Edits to a nanobody directed at a bacterial DUF3764 domain-containing protein

Target, a DUF3764 domain-containing protein (possibly a single domain of it): MTETTVLDFRLSNSFEEYRDHMNAPEQQAMFAQMGVSTFYIGVCKDDPTRATVMFQGPENVLHDVFINPETKPVVEASGHVYDGTVITRWLA

Starting nanobody (VHH), numbered sequentially along the chain: QVQLQESGGGLVQPGGSLRLSCTASESKVTIFYMGWYRQISGKERELVARITAGSGTTDYSDSVKGRFTITRDNTKNTVYLQMNSLKRGDTAVYYCNAFVFANGELQSIWGQGTQVTVSS

A model of the two together, with the target as the first chain:
């Protein structure tokens, strides 16, 4: 089963800075190592401090890494405000 | 600091079985998943099997489904790969892999590799 993980969160930087971080080759290589890819990165039209990213990959892999509190500083280096992130997970 | 100790490779006839094991040496490191990749001569390293530390979710390449089984000893940071019905095409160097949080960062850690040769 492929799992889609949707993260809805606040930005501490600009969306362009966040998007550039996420699209950097090093970051994409780490996702690829996990078997995970990003297929949507967007900013809320009505609130530029809100963003959504959607990942596709094996069940539980991204989720289990994300929810471990040790990842907070790694996540926040992108501008993704860790606390208050809404996570939804979908199967296809 | 984190090292993976692999064992269990060797020479086996087609149709035979081998069991690989891999132990992470550092007990204080958070491990998110462990597994094996393999490198067939002349090709890029490819995923064989992976198991997550939290949920125990397994992921297999299509080429090994039904023949290989990954299991985890929850008490020892050790994973096992049972390889059954081995084929000549399974000949490769098998690398243990762990995805960990260590030294303030997420890291992929690799073993030195163990040769599996399927030949009569």
């Amino acid at each position: 089963m492929t799992e889609t993980t949707v993260l809805d969160f606040r930005l501490s930087n600009s969306f362009e800075e966040y998007r550039d971080h996420m699209n950097a080759p090093e970051q994409q290589a780490m996702f690829a190592q996990m078997g995970v890819s990003t297929f949507y990165i967007g900013v809320c039209k009505d609130d530029p401090t809100r963003a959504t990213v959607m990942f596709q990959g094996p069940e539980n892999v991204l989720h289990d890494v994300f929810i471990n509190p040790e990842t907070k500083p790694v996540v926040e280096a992108s501008g993704h405000v860790y606390d208050g992130t809404v996570i939804t997970r979908w199967l296809a | 600091q984190v090292q993976l100790q692999e064992s269990g490779g060797g020479l086996v006839q087609p149709g035979g079985s081998l069991r690989l094991s891999c132990t992470a040496s550092e007990s204080k490191v958070t491990i998110f998943y462990m597994g094996w990749y393999r490198q067939i001569s002349g090709k890029e390293r490819e995923l064989v099997a992976r198991i997550t530390a939290g949920s125990g979710t397994t992921d297999y390449s299509d080429s090994v489904k039904g023949r290989f089984t990954i299991t985890r000893d929850n008490t020892k940071n050790t994973v096992y790969l049972q390889m059954n019905s081995l084929k000549r095409g399974d000949t490769a160097v098998y690398y243990c892999n762990a995805f960990v949080f260590a030294n303030g960062e997420l890291q992929s850690i690799w073993g030195q590799g163990t040769q599996v040769t399927v030949s009569s």

All structures, and all verdicts on whether an edit strengthens, weakens or maintains binding, are computed rather than measured.

1. With p.Ser55Asn + p.Phe99Ser + p.Leu106Met, the modelled interaction gets weaker, and the starting design remains the parent sequence. In the parent, CDR3 residue Phe99 packs against target Met30, Met34 and Val65, Leu106 rests on target Val65 and Val74, and CDR2 residue Ser55 hydrogen-bonds to target Asp64. The mutant binds in a different pose: Ser99 only grazes target Glu70, Met106 lies against target Val65 and Asn68, and Asn55 hydrogen-bonds to target His21. Removing the aromatic ring from a hydrophobic patch could explain the shift, but the three edits cannot be separated.

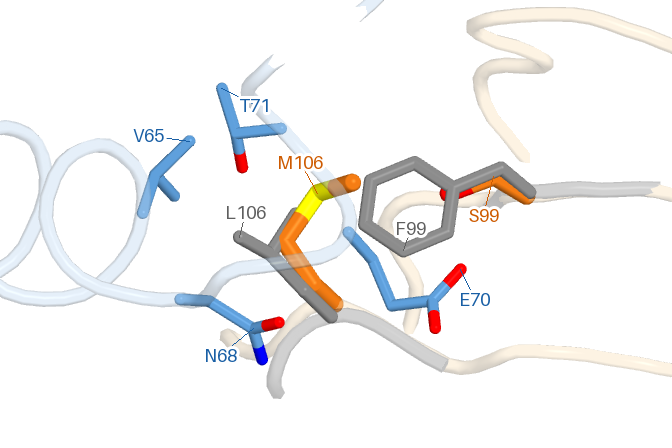
Binder edits p.Leu106Met and p.Phe99Ser near target Val65, Asn68, Glu70 and Thr71, with the old binder overlaid on the new pose, old side chains in gray, new ones in orange and target residues in blue. In every panel, a dashed line is a polar contact in that particular model; only those that persist from model to model count as bonds in the text.

2. The mutant p.Thr52Ser + p.Glu105Gln is predicted to destabilize the complex greatly. In the parent sequence, Thr52 of CDR2 makes only marginal contact with target Val61 and Asp64, as does Glu105 of CDR3 with target Val74. The mutant cannot be placed reliably on the target. It loses just a methyl group and a negative charge, and such faint contacts do not explain so large an effect.

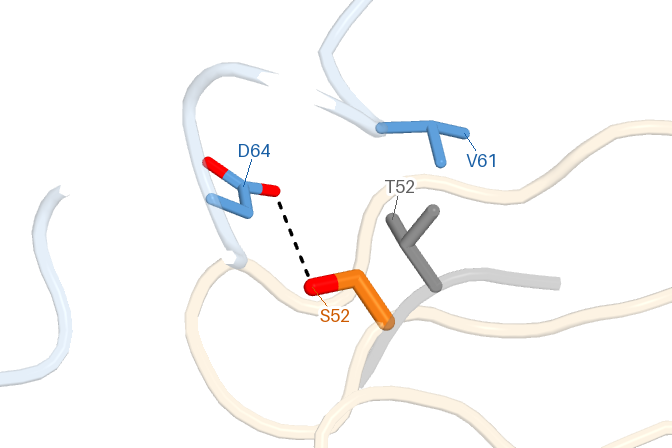
Binder edit p.Thr52Ser with target Val61 and Asp64.

3. For p.Ser55Ala + p.Phe99Asp, the modelled interaction gets much weaker, and no dependable binding mode emerges. Alanine lacks the hydroxyl that Ser55 offers to target Asp64. Aspartate puts a charge where Phe99 lay against target Met30, Met34 and Val65, which cannot compensate for its loss of water. Either edit, or both, could be responsible.

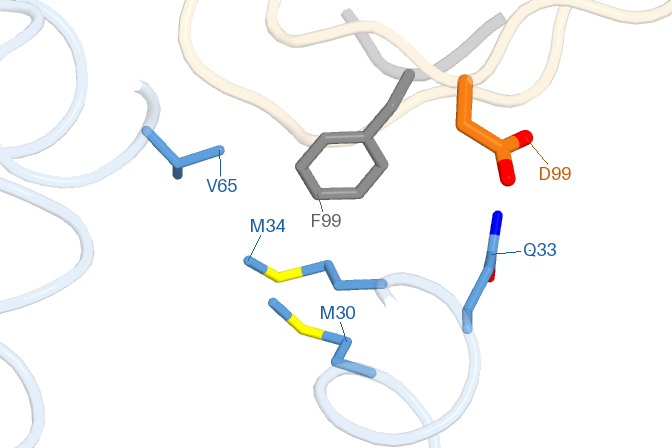
Binder edit p.Phe99Asp with target Met30, Gln33, Met34 and Val65.

4. The CDR3 edits p.Gly104Met + p.Leu106Asp + p.Ser108Phe are predicted to destabilize the complex severely. In the parent sequence, Gly104 brushes target Val74, Leu106 packs against target Val65 and Val74, and Ser108 hydrogen-bonds to target Gln33. The mutant's position on the target is uncertain. A carboxylate facing two valines is a likely liability, although the lost hydroxyl at 108 and the added bulk at 104 and 108 may also contribute.

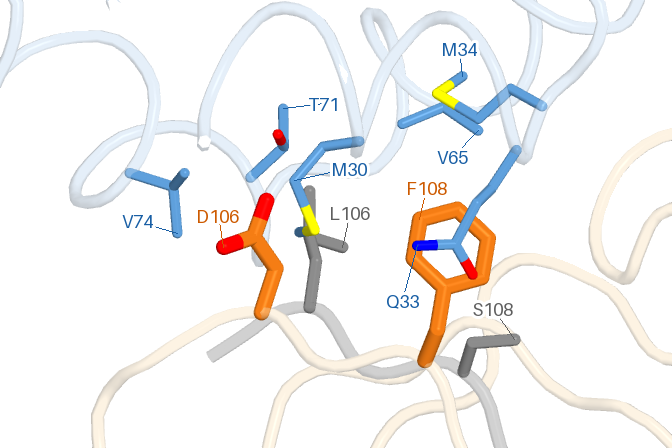
Binder edits p.Leu106Asp and p.Ser108Phe with target Met30, Gln33, Met34, Val65, Thr71 and Val74.

5. With p.Phe99Trp alone, the modelled interaction gets far weaker. The packing of Phe99 against target Met30, Met34 and Val65 gives way to a complex with no well-defined arrangement. Tryptophan is also aromatic and largely nonpolar, so hydrophobicity alone appears insufficient. This helical patch probably requires the particular size and shape of a phenyl ring.

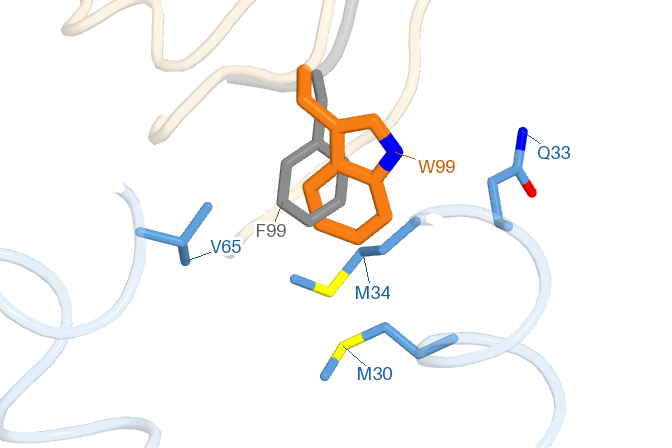
Binder edit p.Phe99Trp with target Met30, Gln33, Met34 and Val65.

6. The combination p.Ala53Met + p.Phe101Leu + p.Glu105Leu is predicted to stabilize the complex and becomes the parent sequence. In CDR3, Phe101 packed against target Glu70 and Val74, whereas Leu101 retains only Glu70. Leu105 gives up the faint contact of Glu105 with target Val74, and CDR2 position 53 has no persistent partner before or after. The contacts therefore do not explain the gain. Removing a negative charge near an acidic target surface might help, but the earlier mutant containing p.Glu105Gln also removed it and fared poorly.

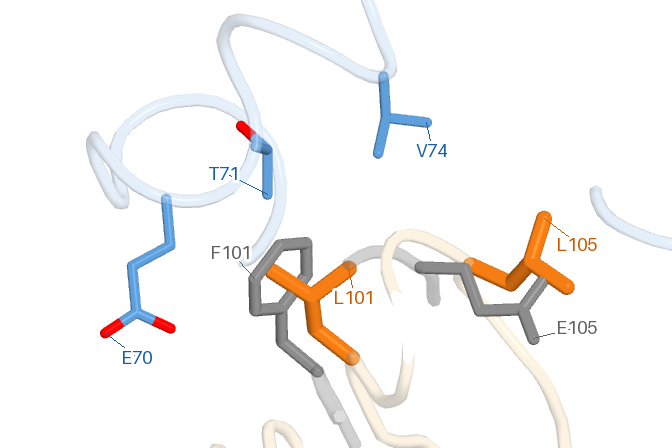
Binder edits p.Phe101Leu and p.Glu105Leu with target Glu70, Thr71 and Val74.

7. With p.Tyr33Phe in CDR1, the modelled interaction gets stronger, and the edit is carried forward. In the parent sequence, binder Tyr33 packs against target Met34 and Val61 and hydrogen-bonds to the backbone of target Gln33. Phe33 keeps the packing without the hydrogen bond, and binder Phe99 gains contact with target Gln33. The hydroxyl may cost more to bury than its bond returns, or its removal may let the neighbouring rings settle more closely.

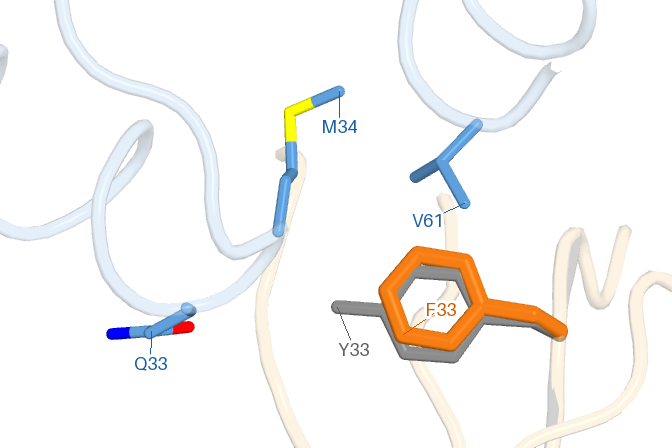
Binder edit p.Tyr33Phe with target Gln33, Met34 and Val61.

8. The CDR3 edit p.Val100Ile leaves the modelled interaction essentially unchanged and is not retained. Neither valine nor isoleucine makes lasting contact with the target. Although the adjacent residues 99 and 101 both belong to the interface, this side chain seems to lie outside it, where an extra methylene has little effect.

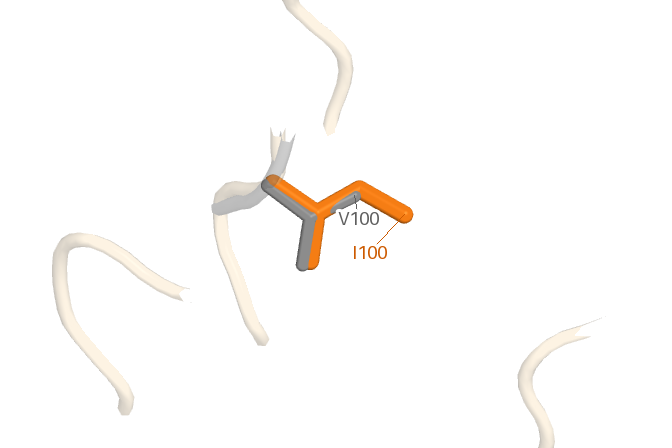
Binder edit p.Val100Ile, with no target residue close enough to be drawn.

9. The mutant p.Ser55Asn + p.Asp59Val + p.Leu106Lys is predicted to destabilize the complex strongly and yields no reliable pose. In the parent sequence, Ser55 hydrogen-bonds to target Asp64, Asp59 of CDR2 just reaches target Pro58, and Leu106 packs against target Met30, Val65 and Val74. Lysine brings a charge to that nonpolar cluster, as aspartate did earlier. This is a plausible cause, though the CDR2 edits may share the responsibility.

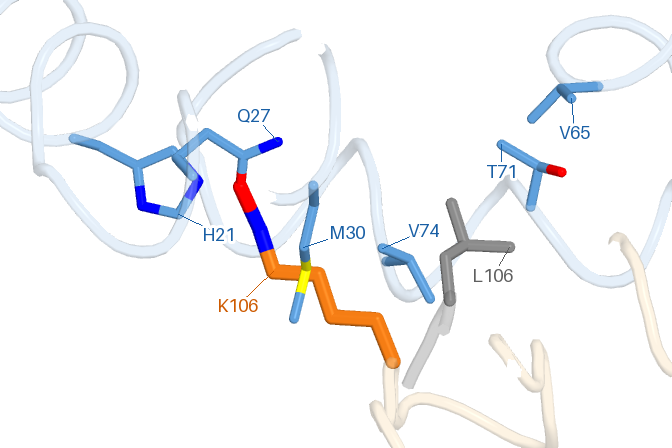
Binder edit p.Leu106Lys with target His21, Gln27, Met30, Val65, Thr71 and Val74.

10. For p.Gly54Arg + p.Ala102Arg, the modelled interaction gets stronger, and this mutant becomes the parent sequence. Gly54 of CDR2 had no regular partner, whereas Arg54 packs against target Asp64 and Ile67 and forms a salt bridge with Asp64. Binder Ser55 adds a backbone hydrogen bond to the same aspartate. Arginine suits this spot because its aliphatic stem can lie along the helix while its charged tip meets the carboxylate. CDR3 position 102 stays out of steady contact, so the contacts point to Arg54, although neither edit is tested alone.

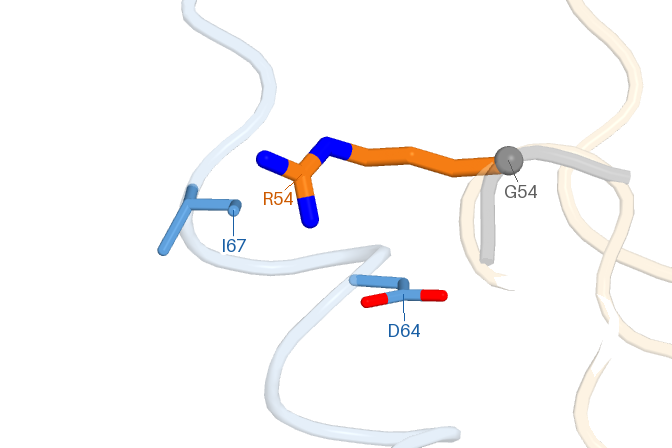
Binder edit p.Gly54Arg with target Asp64 and Ile67.

11. Together, p.Phe99Pro + p.Leu106Arg + p.Ser108Ala are predicted to destabilize the complex greatly, and no credible docked structure results. In the parent sequence, Phe99 and Leu106 jointly cover target Met30, Gln33, Met34, Val65 and Val74, while Ser108 hydrogen-bonds to target Gln33. Proline removes the ring and constrains the CDR3 backbone, arginine charges a nonpolar site, and alanine drops a hydroxyl. Disruption of the hydrophobic contact area is the likeliest explanation.

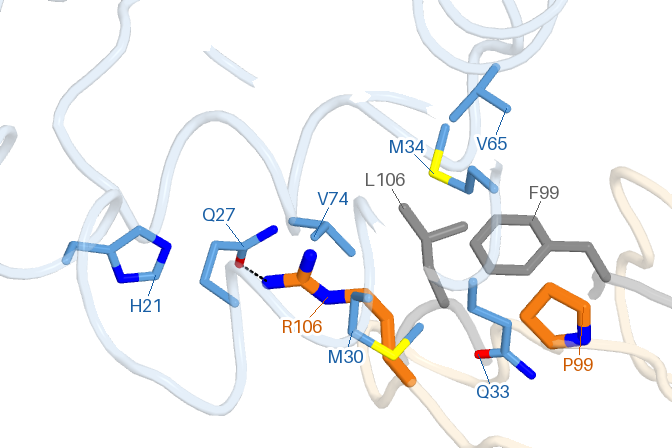
Binder edits p.Leu106Arg and p.Phe99Pro with target Met30, Gln33, Met34, Val65 and Val74 among the residues drawn.

12. With p.Arg50Asp + p.Phe99Pro + p.Gly104Glu, the modelled interaction gets much weaker, again without a trustworthy pose. In the parent sequence, Arg50 of CDR2 lightly touches target Met34, Gly35, Pro58 and Val61, and Gly104 skims target Val74. Besides removing the extensive packing of Phe99, the mutant adds negative charge against a surface that already carries target Glu59, Asp64 and Glu70. Both features are probably unfavorable.

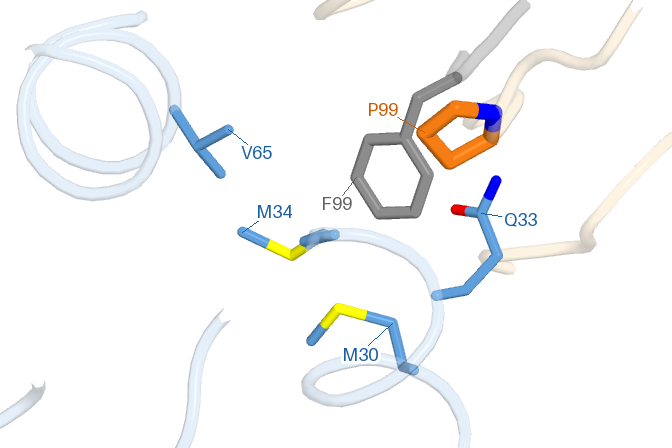
Binder edit p.Phe99Pro with target Met30, Gln33, Met34 and Val65.

13. A large destabilization of the complex is predicted for p.Arg54Ala + p.Phe99Tyr + p.Ser108Asp. Ala54 loses the salt bridge to target Asp64 and the packing against target Ile67, and the backbone hydrogen bond from binder Ser55 to Asp64 disappears too. Tyr99 hydrogen-bonds to the backbone of target Met30 and keeps target Gln33 and Met34, but no longer packs against Met30 or Val65. Asp108 rests against target Gln33 without the hydrogen bonds of serine. The new polar contact apparently cannot offset these combined losses.

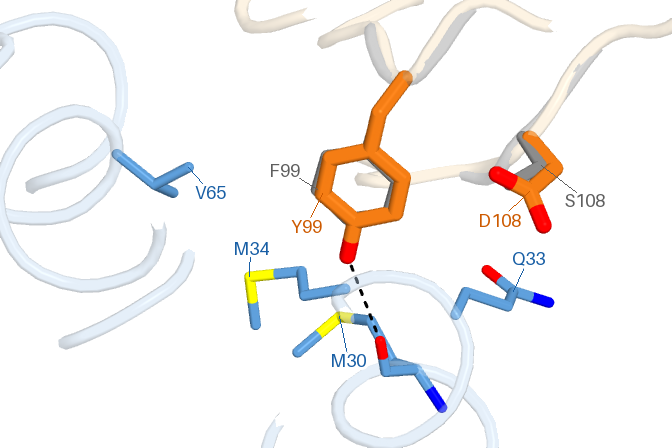
Binder edits p.Phe99Tyr and p.Ser108Asp with target Met30, Gln33, Met34 and Val65.

14. The modelled interaction gets far weaker with p.Phe33Tyr + p.Leu106Pro. The restored Tyr33 keeps target Val61 but loses target Met34, and Pro106 keeps target Met30 and Val74 but loses target Val65. The losses extend further: binder Phe32 leaves target Thr71, and binder Phe99 leaves target Gln33 and Val65. Tyrosine has already proved less favorable at 33, and proline may additionally distort CDR3, loosening the whole hydrophobic cluster.

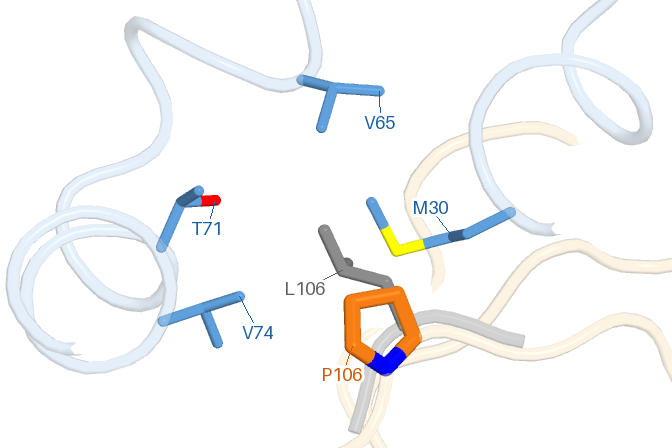
Binder edit p.Leu106Pro with target Met30, Val65, Thr71 and Val74.

15. On its own, p.Leu106Ala is predicted to destabilize the complex. Leucine packs against target Met30, Val65 and Val74, whereas alanine only grazes Met30 and Val74. Binder Ser55 also loses its backbone hydrogen bond to target Asp64. This single edit shows that the leucine side chain contributes in the model, probably by filling the space between the target helices that a methyl group cannot span.

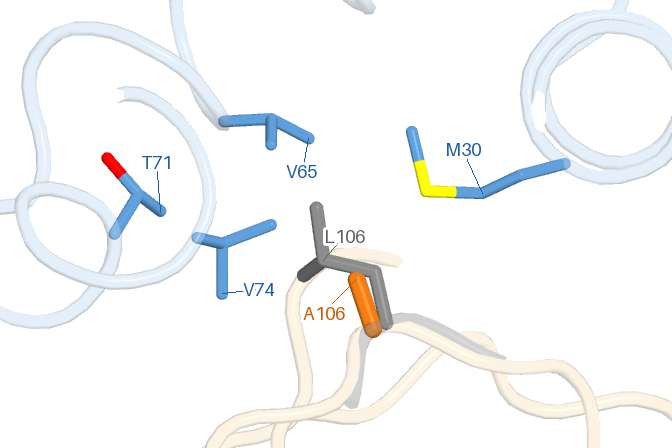
Binder edit p.Leu106Ala with target Met30, Val65, Thr71 and Val74.

16. With p.Ser108Ala, the modelled interaction stays about as strong, and the parent sequence is kept. Ala108 loses the side-chain hydrogen bond to target Gln33 but preserves the backbone one and packs against that residue. Binder Ser55 also gains contact with target Asn60. The hydroxyl thus appears dispensable, which suggests that the large loss in mutant 11 arose mainly from its edits at 99 and 106.

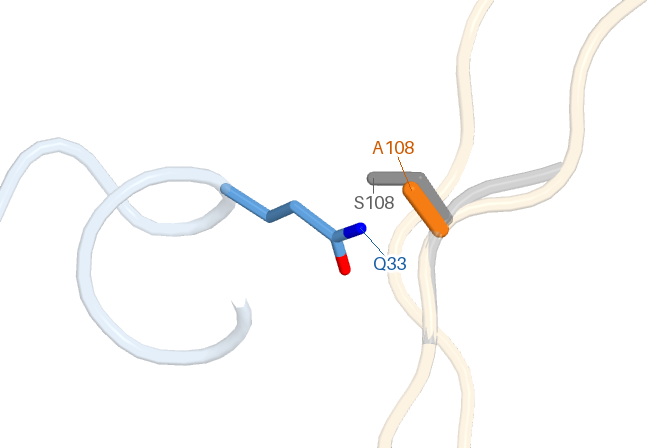
Binder edit p.Ser108Ala with target Gln33.

17. The mutant p.Arg50Tyr + p.Ser55His + p.Gly104Arg is predicted to destabilize the complex and is not adopted. Tyr50 and Arg104 turn faint contacts into packing, against target Pro58 and Val61 and against target Pro73 respectively, and binder Leu101 gains target Thr71. However, His55 hydrogen-bonds to target Asp64 without the backbone bond of Ser55, binder Thr52 loses target Val61, and binder Thr57 loses target Glu59. The bulkier residues may displace CDR2, costing more than the added packing provides.

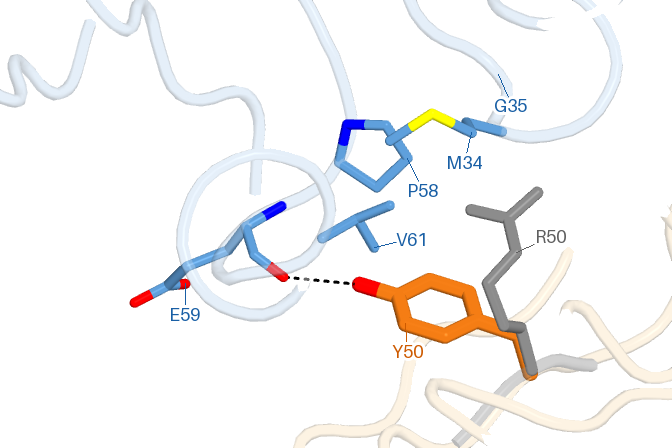
Binder edit p.Arg50Tyr with target Met34, Gly35, Pro58, Glu59 and Val61.

The best design overall is mutant 10, which carries p.Tyr33Phe + p.Ala53Met + p.Gly54Arg + p.Phe101Leu + p.Ala102Arg + p.Glu105Leu. Its modelled interaction is far stronger than that of the starting nanobody, and its interface is predicted with confidence.

Final sequence: QVQLQESGGGLVQPGGSLRLSCTASESKVTIFFMGWYRQISGKERELVARITMRSGTTDYSDSVKGRFTITRDNTKNTVYLQMNSLKRGDTAVYYCNAFVLRNGLLQSIWGQGTQVTVSS

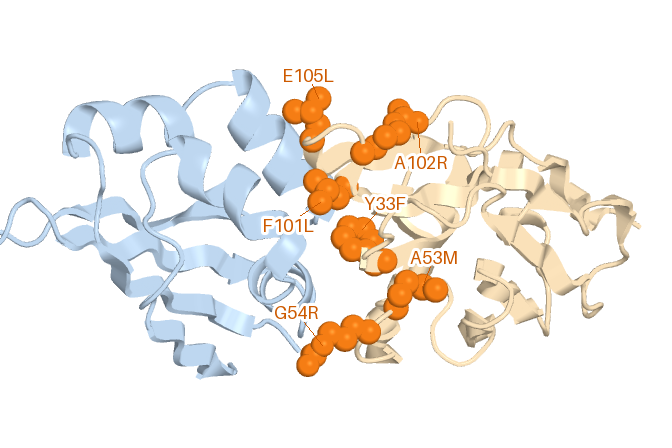
The whole final complex, with the target in pale blue, the binder in pale orange and the side chains that differ from the start as orange spheres.

Against this target, the predictions favor close-fitting nonpolar side chains over the helical patch formed by Met30, Met34, Val61, Val65 and Val74. Single edits support phenylalanine over tyrosine at binder position 33, phenylalanine over tryptophan at 99, and leucine over alanine at 106. Binder Phe32 extends this packing across target Val65, Asn68 and Thr71.

Around the patch, the predictions favor polar partners for the target's acidic and amide residues. Binder Arg54 and Ser55 engage target Asp64, binder Thr57 hydrogen-bonds to target Asn60, and binder Thr30 hydrogen-bonds to target Glu70, against which binder Leu101 also packs. These roles rest on contacts and combined edits rather than isolated tests. Position 108 accepts serine or alanine, both of which hold target Gln33 through a backbone hydrogen bond, and position 100 accepts valine or isoleucine.

The predictions argue against charges or proline at 99 and 106, a larger ring at 99, a shortened side chain at 106 and, more tentatively, replacement of Ser55 or added bulk that unseats CDR2. In these models, an extra hydrogen bond or peripheral contact does not make up for disturbing the central packing.